A stretch of helix covered in valines, isoleucines and a phenylalanine, lying beside a strand edge with exposed backbone, poses a mixed chemical problem. A binder has to cover the greasy side chains while accommodating the amides and charges scattered around them, all of which would otherwise be content in water. That is the site offered by the flagellar protein FlbD from Bacillota, and the binder here is a helical miniprotein of 82 residues. Every structure and binding effect described below is a computed prediction, not a measurement.

The target sequence: MVELTNMNGVAFVLNSNLIETIELIPETKVTTTTGKYFLVKEKPEEIVQKVIVYNRKIFQNVIRTL

The starting binder: GKSSAKIDLFYEVAKDLIEFIKEILENIIETKGLEENDDVKEILKMLKEFQNIIETGDPKEIAKYFEELKQRVIRFLKQLSQ

Co-folded model of the target and the binder:
């Protein structure tokens, strides 16, 4: 899951498992594996980092119970 | 960098996850002495297979295996916490 901001400034949540590619042209275009796309305010590198942090946190939450 | 034009999300995230899981396993092996544990061996095998799958570049296959690997590792970690 990743929280993104559309061009109107409205936040929405996208299943990051659906994201295939991210392009800067000149807005950020997020293309899904289903062929749909979203234009968002976040920069491509920011989206990658959000997804990385999300996935690492899943493991870190479990590790803390050890 | 060179990913500013077009980023393959699963490729970038998968590389990070593989390294992160390796670090977790290395720590668990060292601290709990689990070098010969069957779950550890299975997860290491899955990591090697995932690296091969990433090289094919099929986003749907990468996404499916990525989820399977995450669930397998989470299951193992939860079993250790019991």
């Amino acid at each position: 899951m990743v929280e993104l901001t559309n061009m109107n400034g409205v936040a929405f949540v996208l299943n990051s498992n659906l994201i295939e590619t991210i392009e800067l042209i000149p807005e950020t275009k997020v293309t899904t594996t289903t062929g749909k796309y979203f234009l968002v305010k976040e920069k491509p590198e920011e989206i990658v980092q959000k997804v990385i942090v999300y996935n690492r946190k899943i493991f870190q939450n479990v590790i803390r119970t050890l | 960098g060179k990913s500013s034009a077009k980023i393959d999300l699963f490729y970038e995230v998968a590389k990070d996850l593989i390294e992160f899981i390796k670090e977790i396993l290395e720590n668990i092996i060292e601290t709990k002495g689990l070098e010969e544990n069957d779950d550890v061996k299975e997860i290491l095998k899955m990591l090697k297979e995932f690296q091969n799958i990433i090289e094919t570049g099929d986003p749907k296959e990468i996404a499916k295996y990525f989820e399977e690997l995450k669930q397998r590792v989470i299951r193992f970690l939860k079993q250790l916490s019991q």

In the starting model, a loop near the binder's N-terminus runs along the target strand at E20 to E23, while binder helices 1 and 3 lie against the target helix that carries V48, V51 and F59. Each mutant is made from the working design, the best one so far, and judged against it.

The binder is first altered by L9→F, and its predicted grip on the target stays about as it was. L9, at the start of helix 1, nestles against target I19, V48 and V51 and makes a backbone hydrogen bond with target E20. Phenylalanine keeps that packing and reaches target I22, but the hydrogen bond goes. Gain and loss may cancel, and leucine stays.

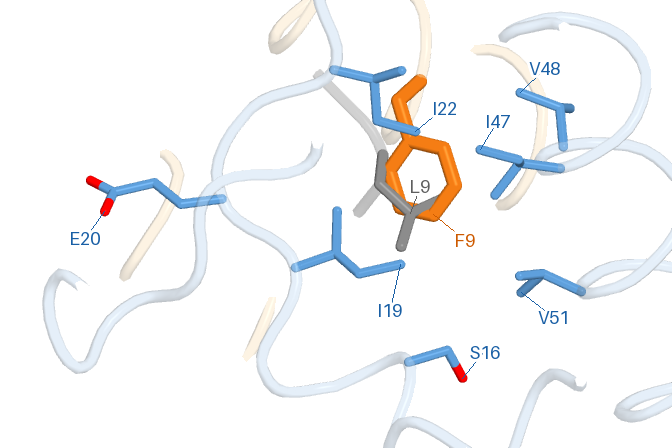
L9→F among target I19, E20, I22, V48 and V51, with the old side chain in gray, the new one in orange and target residues in blue. In every panel, a dashed line is a polar contact in that particular model; some don't hold up in repeat predictions, and the text doesn't count them.

According to the model, E67→L in helix 3 probably leaves recognition of the target intact. Glutamate hydrogen-bonds to target N17, and leucine rests against the same residue instead. It looks like an even trade, and the mutation is not adopted.

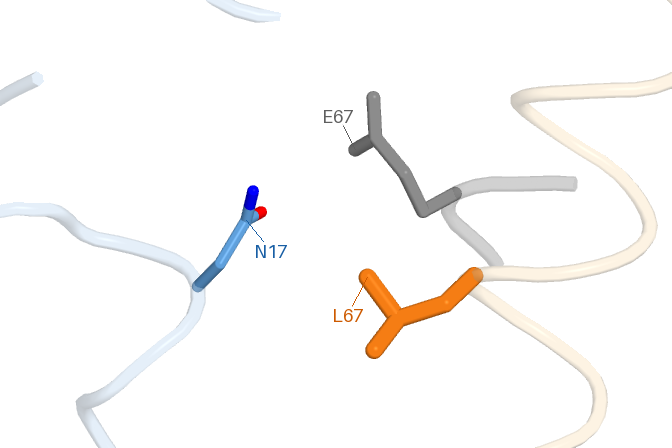
E67→L beside target N17.

In the calculations, F20→E together with K70→R appears to boost binding. In helix 1, the new glutamate still lies against target R56 and F59, and hydrogen-bonds to target Q60 where phenylalanine simply packed. In helix 3, arginine keeps lysine's contact with target F59 but drops its hydrogen bond to N55. Nearby, binder E23 gains a salt bridge with target R56, while binder I21 and I24 lose packing. A more acidic surface may suit that target arginine, but neither mutation can be credited alone. Both enter the working design.

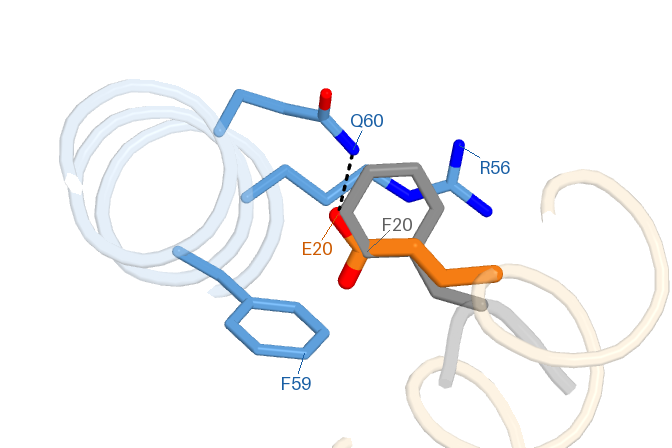
Binder F20→E with target R56, F59 and Q60.

Next comes E67→L on this new background: a predicted improvement on the working design. Here binder E67 has no steady partner, so leucine's packing against target N17 no longer costs a hydrogen bond, which may be why the same swap now pays. Helix 1 also settles in, with V13 meeting target I52, and I21 and I24 returning to target F59. L67 is carried forward.

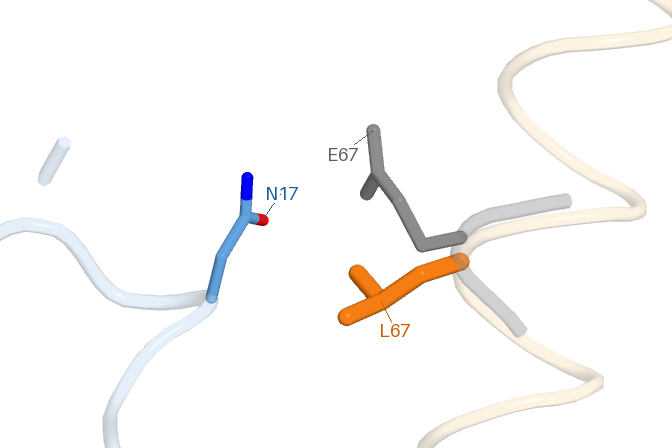
E67→L beside target N17, with the old binder laid onto the new pose.

The mutant combining I7→M and E20→K loses a great deal of predicted affinity. Binder I7, in the N-terminal loop, pairs its backbone with target I22 and packs against I22 and V48; methionine holds no steady contact. Binder L9 also comes away from target I19, E20 and V51. At binder position 20, lysine keeps target F59 but gives up glutamate's packing and salt bridge with R56. Either a loosened loop or charge repulsion could be responsible, and the pair is discarded.

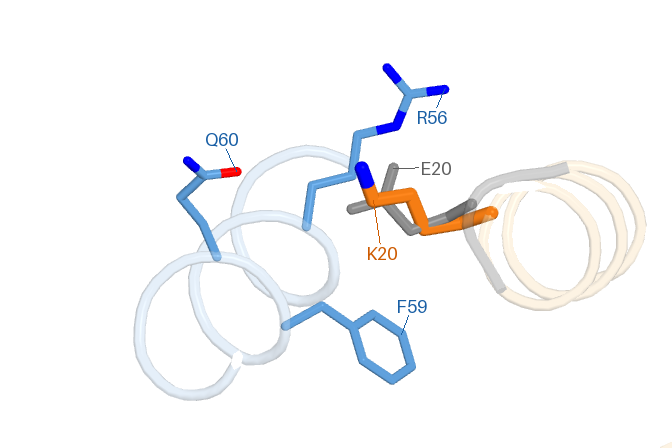
Binder E20→K with target R56, F59 and Q60.

Altering the binder by K60→R leaves its modelled grip much the same. Either side chain reaches from helix 3 to form a salt bridge with target E20, so the shape of the positive group seems to matter little. Lysine remains.

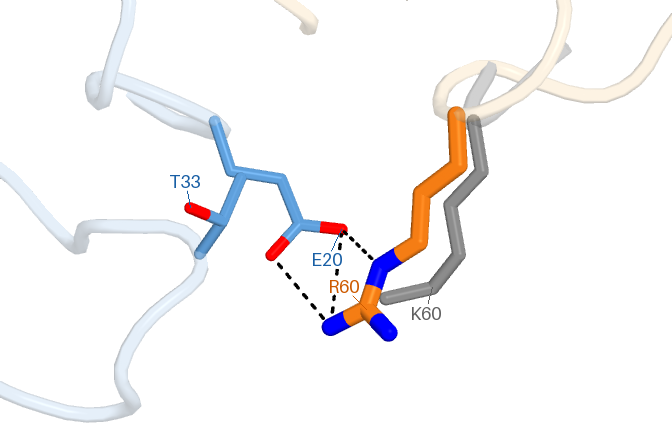
K60→R near target E20 and T33.

By the model's account, I7→M alone probably impairs recognition severely. Position 7 again loses its backbone bond and packing, and binder L9 again leaves target I19, E20 and V51, this time shifting to P44. The loop mutation is thus enough to cause a large loss, though the effect of binder E20→K by itself remains unknown. Isoleucine's branched side chain favors an extended backbone and may hold the loop against the strand in a way that flexible methionine cannot. I7 stays.

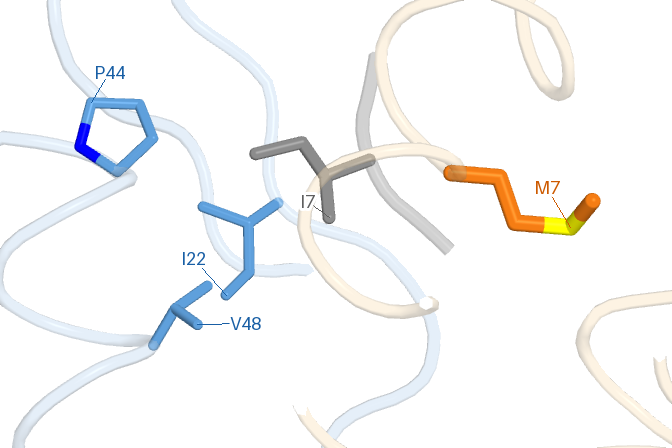
I7→M with target I22, P44 and V48.

In the predictions, F10→Y in helix 1 appears to compromise binding. The ring still leans on target N17, tyrosine adds hydrogen bonds to the backbone of target S16 and N17, and binder S81 picks up target L66. These gains don't explain the result, although stripping water from a hydroxyl can cost more than its new bonds repay. Phenylalanine is retained.

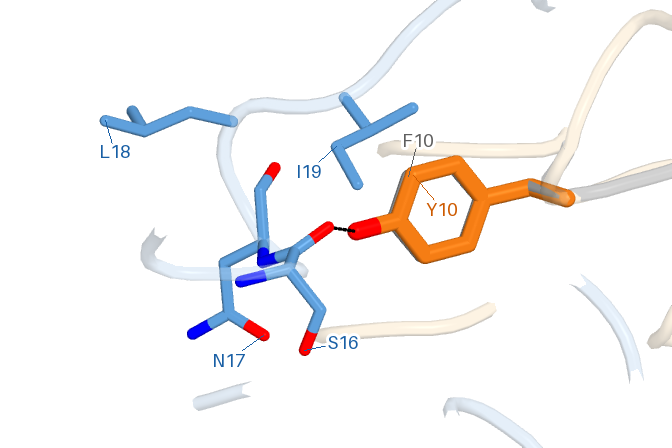
F10→Y beside target S16, N17, L18 and I19.

For A63→R, the computed verdict is an improvement on the working design. Alanine at this helix 3 position makes no steady contact with the target. Arginine is long enough to hydrogen-bond to the backbone of target N17 and lie against T33. The likely benefit is that an idle position joins the interface without displacing anything, and R63 is kept.

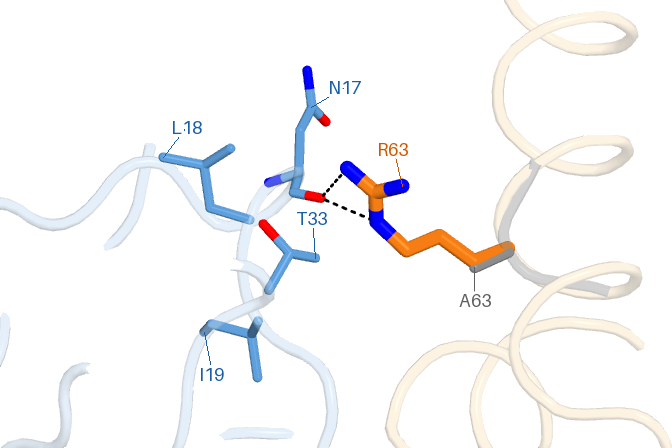
A63→R with target N17, L18, I19 and T33.

The L17→Q mutant suffers a large drop in predicted affinity. Leucine, in the middle of helix 1, sits against the ring of target F59. Glutamine contacts target N55 instead, and binder F66 loses its own contact with that asparagine. A polar amide is probably costly to bury in such greasy surroundings, so the working design keeps leucine.

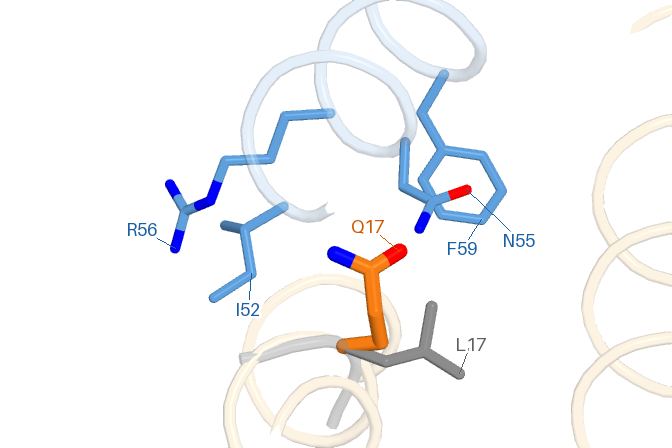
L17→Q among target I52, N55, R56 and F59.

With R63 now in place, the binder is altered again by K60→R, and its expected grip is about the same. Lysine only grazes target E20 in this model, whereas arginine forms a salt bridge with it. Competition from water may leave that ion pair worth little, and the mutation is set aside.

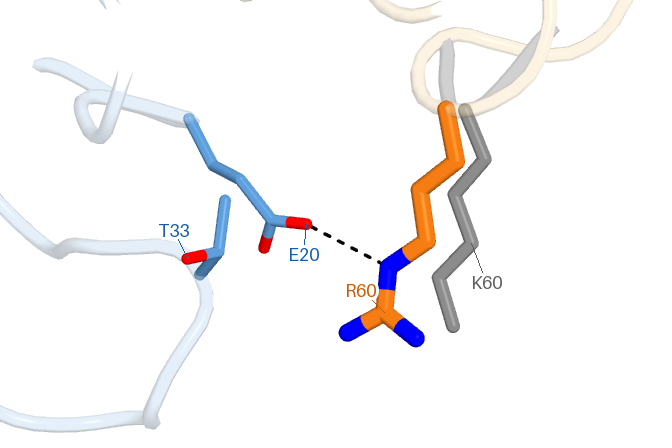
K60→R alongside target E20 and T33.

The model suggests that I74→L in helix 3 probably preserves recognition. Both isomers cover target I58 and F59, so this spot seems to accept hydrophobic bulk with either branching pattern. Isoleucine stays.

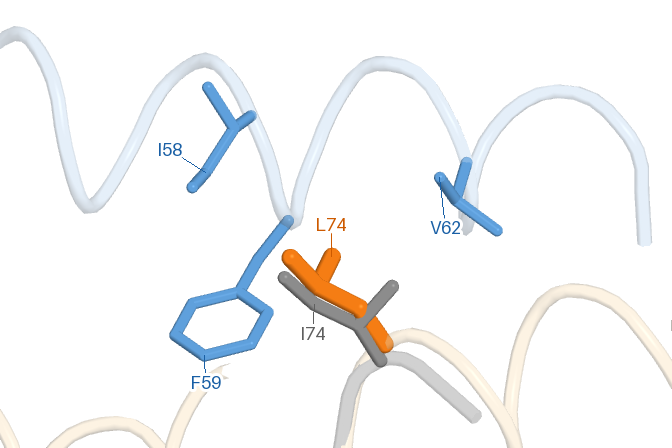
I74→L with target I58, F59 and V62.

As computed, S4→H with R70→Q appears to be neutral. In the loop, serine only brushes target E23, while histidine lies against target I25, and binder I7 gains contact with target P44 and V48. Binder R70 by now hydrogen-bonds to target N17 and N55; glutamine keeps the N55 bond and the packing on F59 but lets N17 go. The mutations may offset each other or may each do little, and neither is adopted.

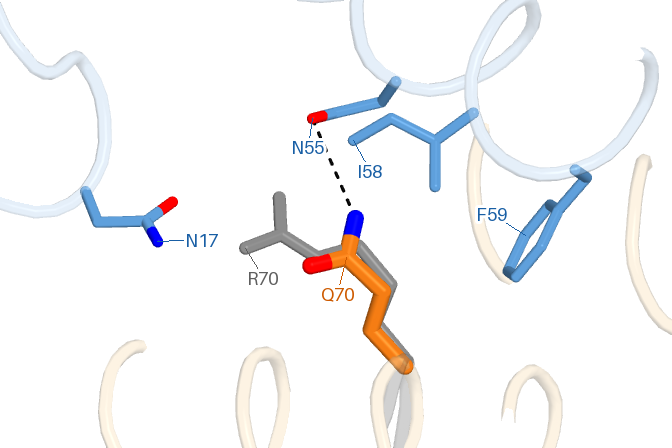
R70→Q among target N17, N55, I58 and F59.

L9→F returns on the current background: a large predicted regression from the working design. This time the ring sits against target P44 and V48, abandoning I19, V51 and the backbone bond to target E20. The disturbance spreads, with binder I7, F10 and I21 losing their packing on target I22, N17 and F59, respectively. Perhaps the interface as it now sits has less room for a large ring. A mutation tolerated in one background need not be tolerated in another, and L9 stays.

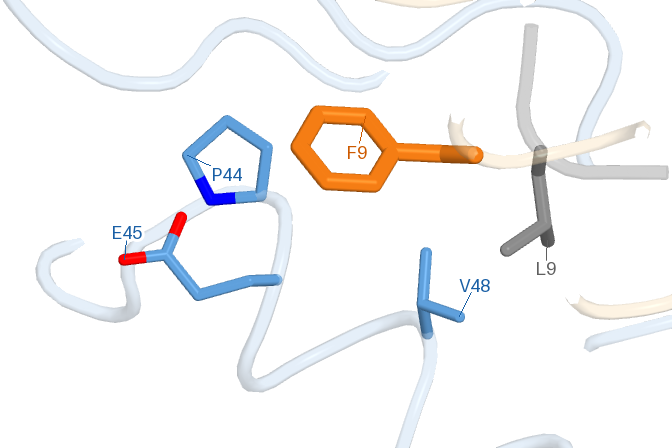
L9→F near target P44, E45 and V48, with the old binder laid onto the new pose.

The mutant carrying L17→M and E55→K keeps its predicted affinity. Methionine covers target F59 as leucine does, and binder position 55, in helix 2, has no steady target contact with either charge. Set beside the glutamine result, this suggests that position 17 needs nonpolar character more than an exact shape. The working design is unchanged.

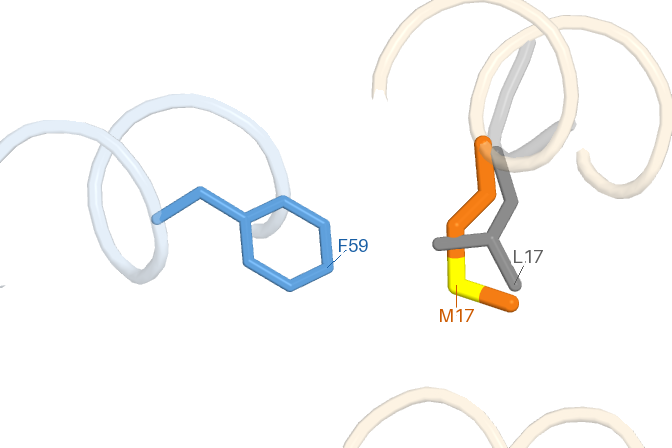
L17→M beside target F59.

The binder is altered by K45→R and K78→R, and its modelled grip holds steady. Position 45 in helix 2 doesn't engage the target before or after, and at position 78 in helix 3 either side chain leans on target V62. With charges and contacts conserved, there is little to tell the designs apart, and both lysines remain.

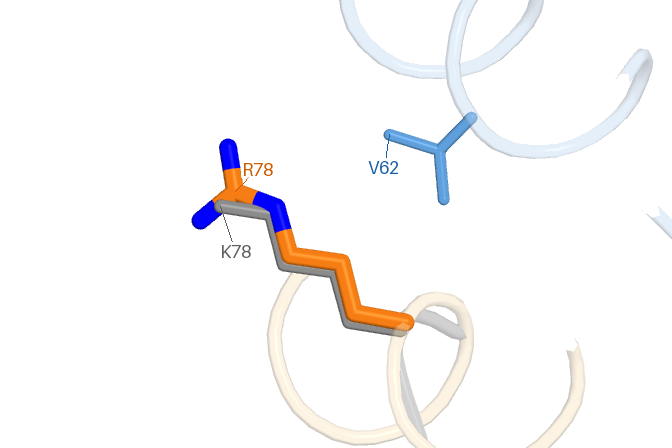
K78→R beside target V62.

Going by the model, D16→V in helix 1 probably leaves recognition as it was. Valine keeps aspartate's contact with target I52 but cannot form its salt bridge with R56. Binder L17, E20 and I24 slip off target F59, while binder I7, F10 and L17 find target P44, S16 and N55, respectively. The new packing may make up for the losses. Aspartate is retained.

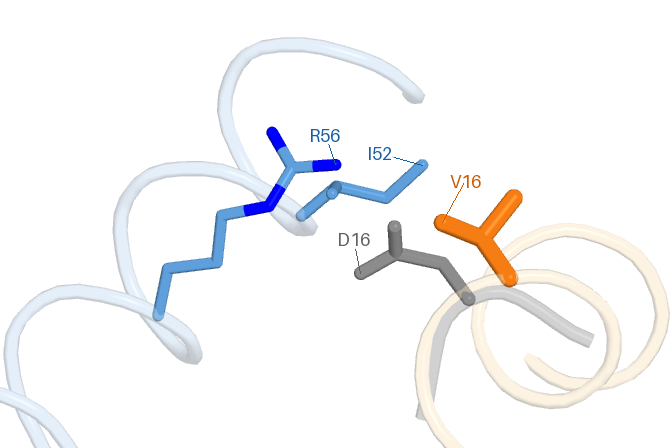
D16→V with target I52 and R56.

In the calculations, L80→H appears to weaken binding. Leucine, near the end of helix 3, makes only glancing contact with target L66. Histidine has no steady contact, and neighboring binder S81 comes off target T65. Leucine favors helices more than histidine does, so it may help by keeping this end in shape. The mutation is rejected.

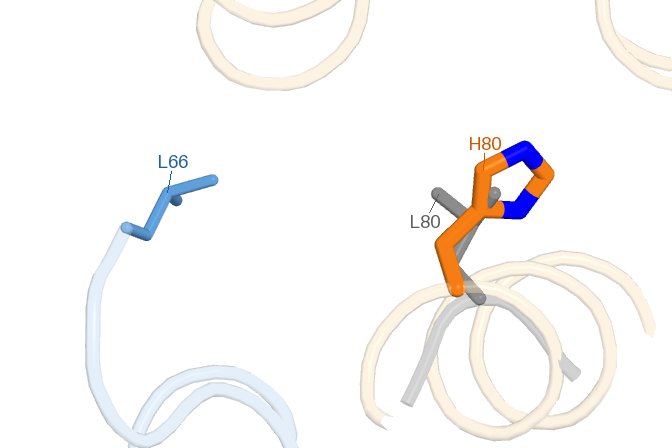
L80→H near target L66.

The best design overall carries F20→E, A63→R, E67→L and K70→R. It is predicted to bind far better than the starting binder, and its interface is modelled with confidence.

Its sequence: GKSSAKIDLFYEVAKDLIEEIKEILENIIETKGLEENDDVKEILKMLKEFQNIIETGDPKEIRKYFLELRQRVIRFLKQLSQ

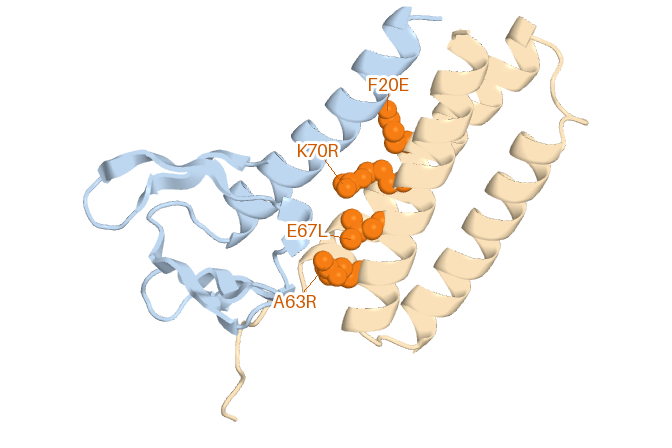
The whole final complex, with the target in pale blue, the binder in pale orange and the side chains that differ from the start as orange spheres.

At FlbD's strand edge, the predictions favor isoleucine at binder position 7 and leucine at 9, whose backbones pair with target I22 and E20 while their side chains pack close by. Along the target helix they favor nonpolar cover for F59 and its neighbors, supplied by binder L17, I21, I24, V73, I74 and L77, with methionine tolerated at 17 and leucine at 74. Around target N17 they favor phenylalanine at binder position 10, an arginine at 63 that can reach the backbone, and leucine at 67 once glutamate there has no partner. Binder E20 and R70 are favored as a pair, beside target R56 and N55, respectively.

The changes to avoid, on these predictions, are methionine at binder position 7, a polar amide at 17, tyrosine at 10, histidine at 80 and phenylalanine at 9, which is neutral at best and very costly at worst. Swapping lysine for arginine at 45, 60 or 78 brings no expected gain, and an added hydrogen bond or salt bridge is no guarantee of a better prediction.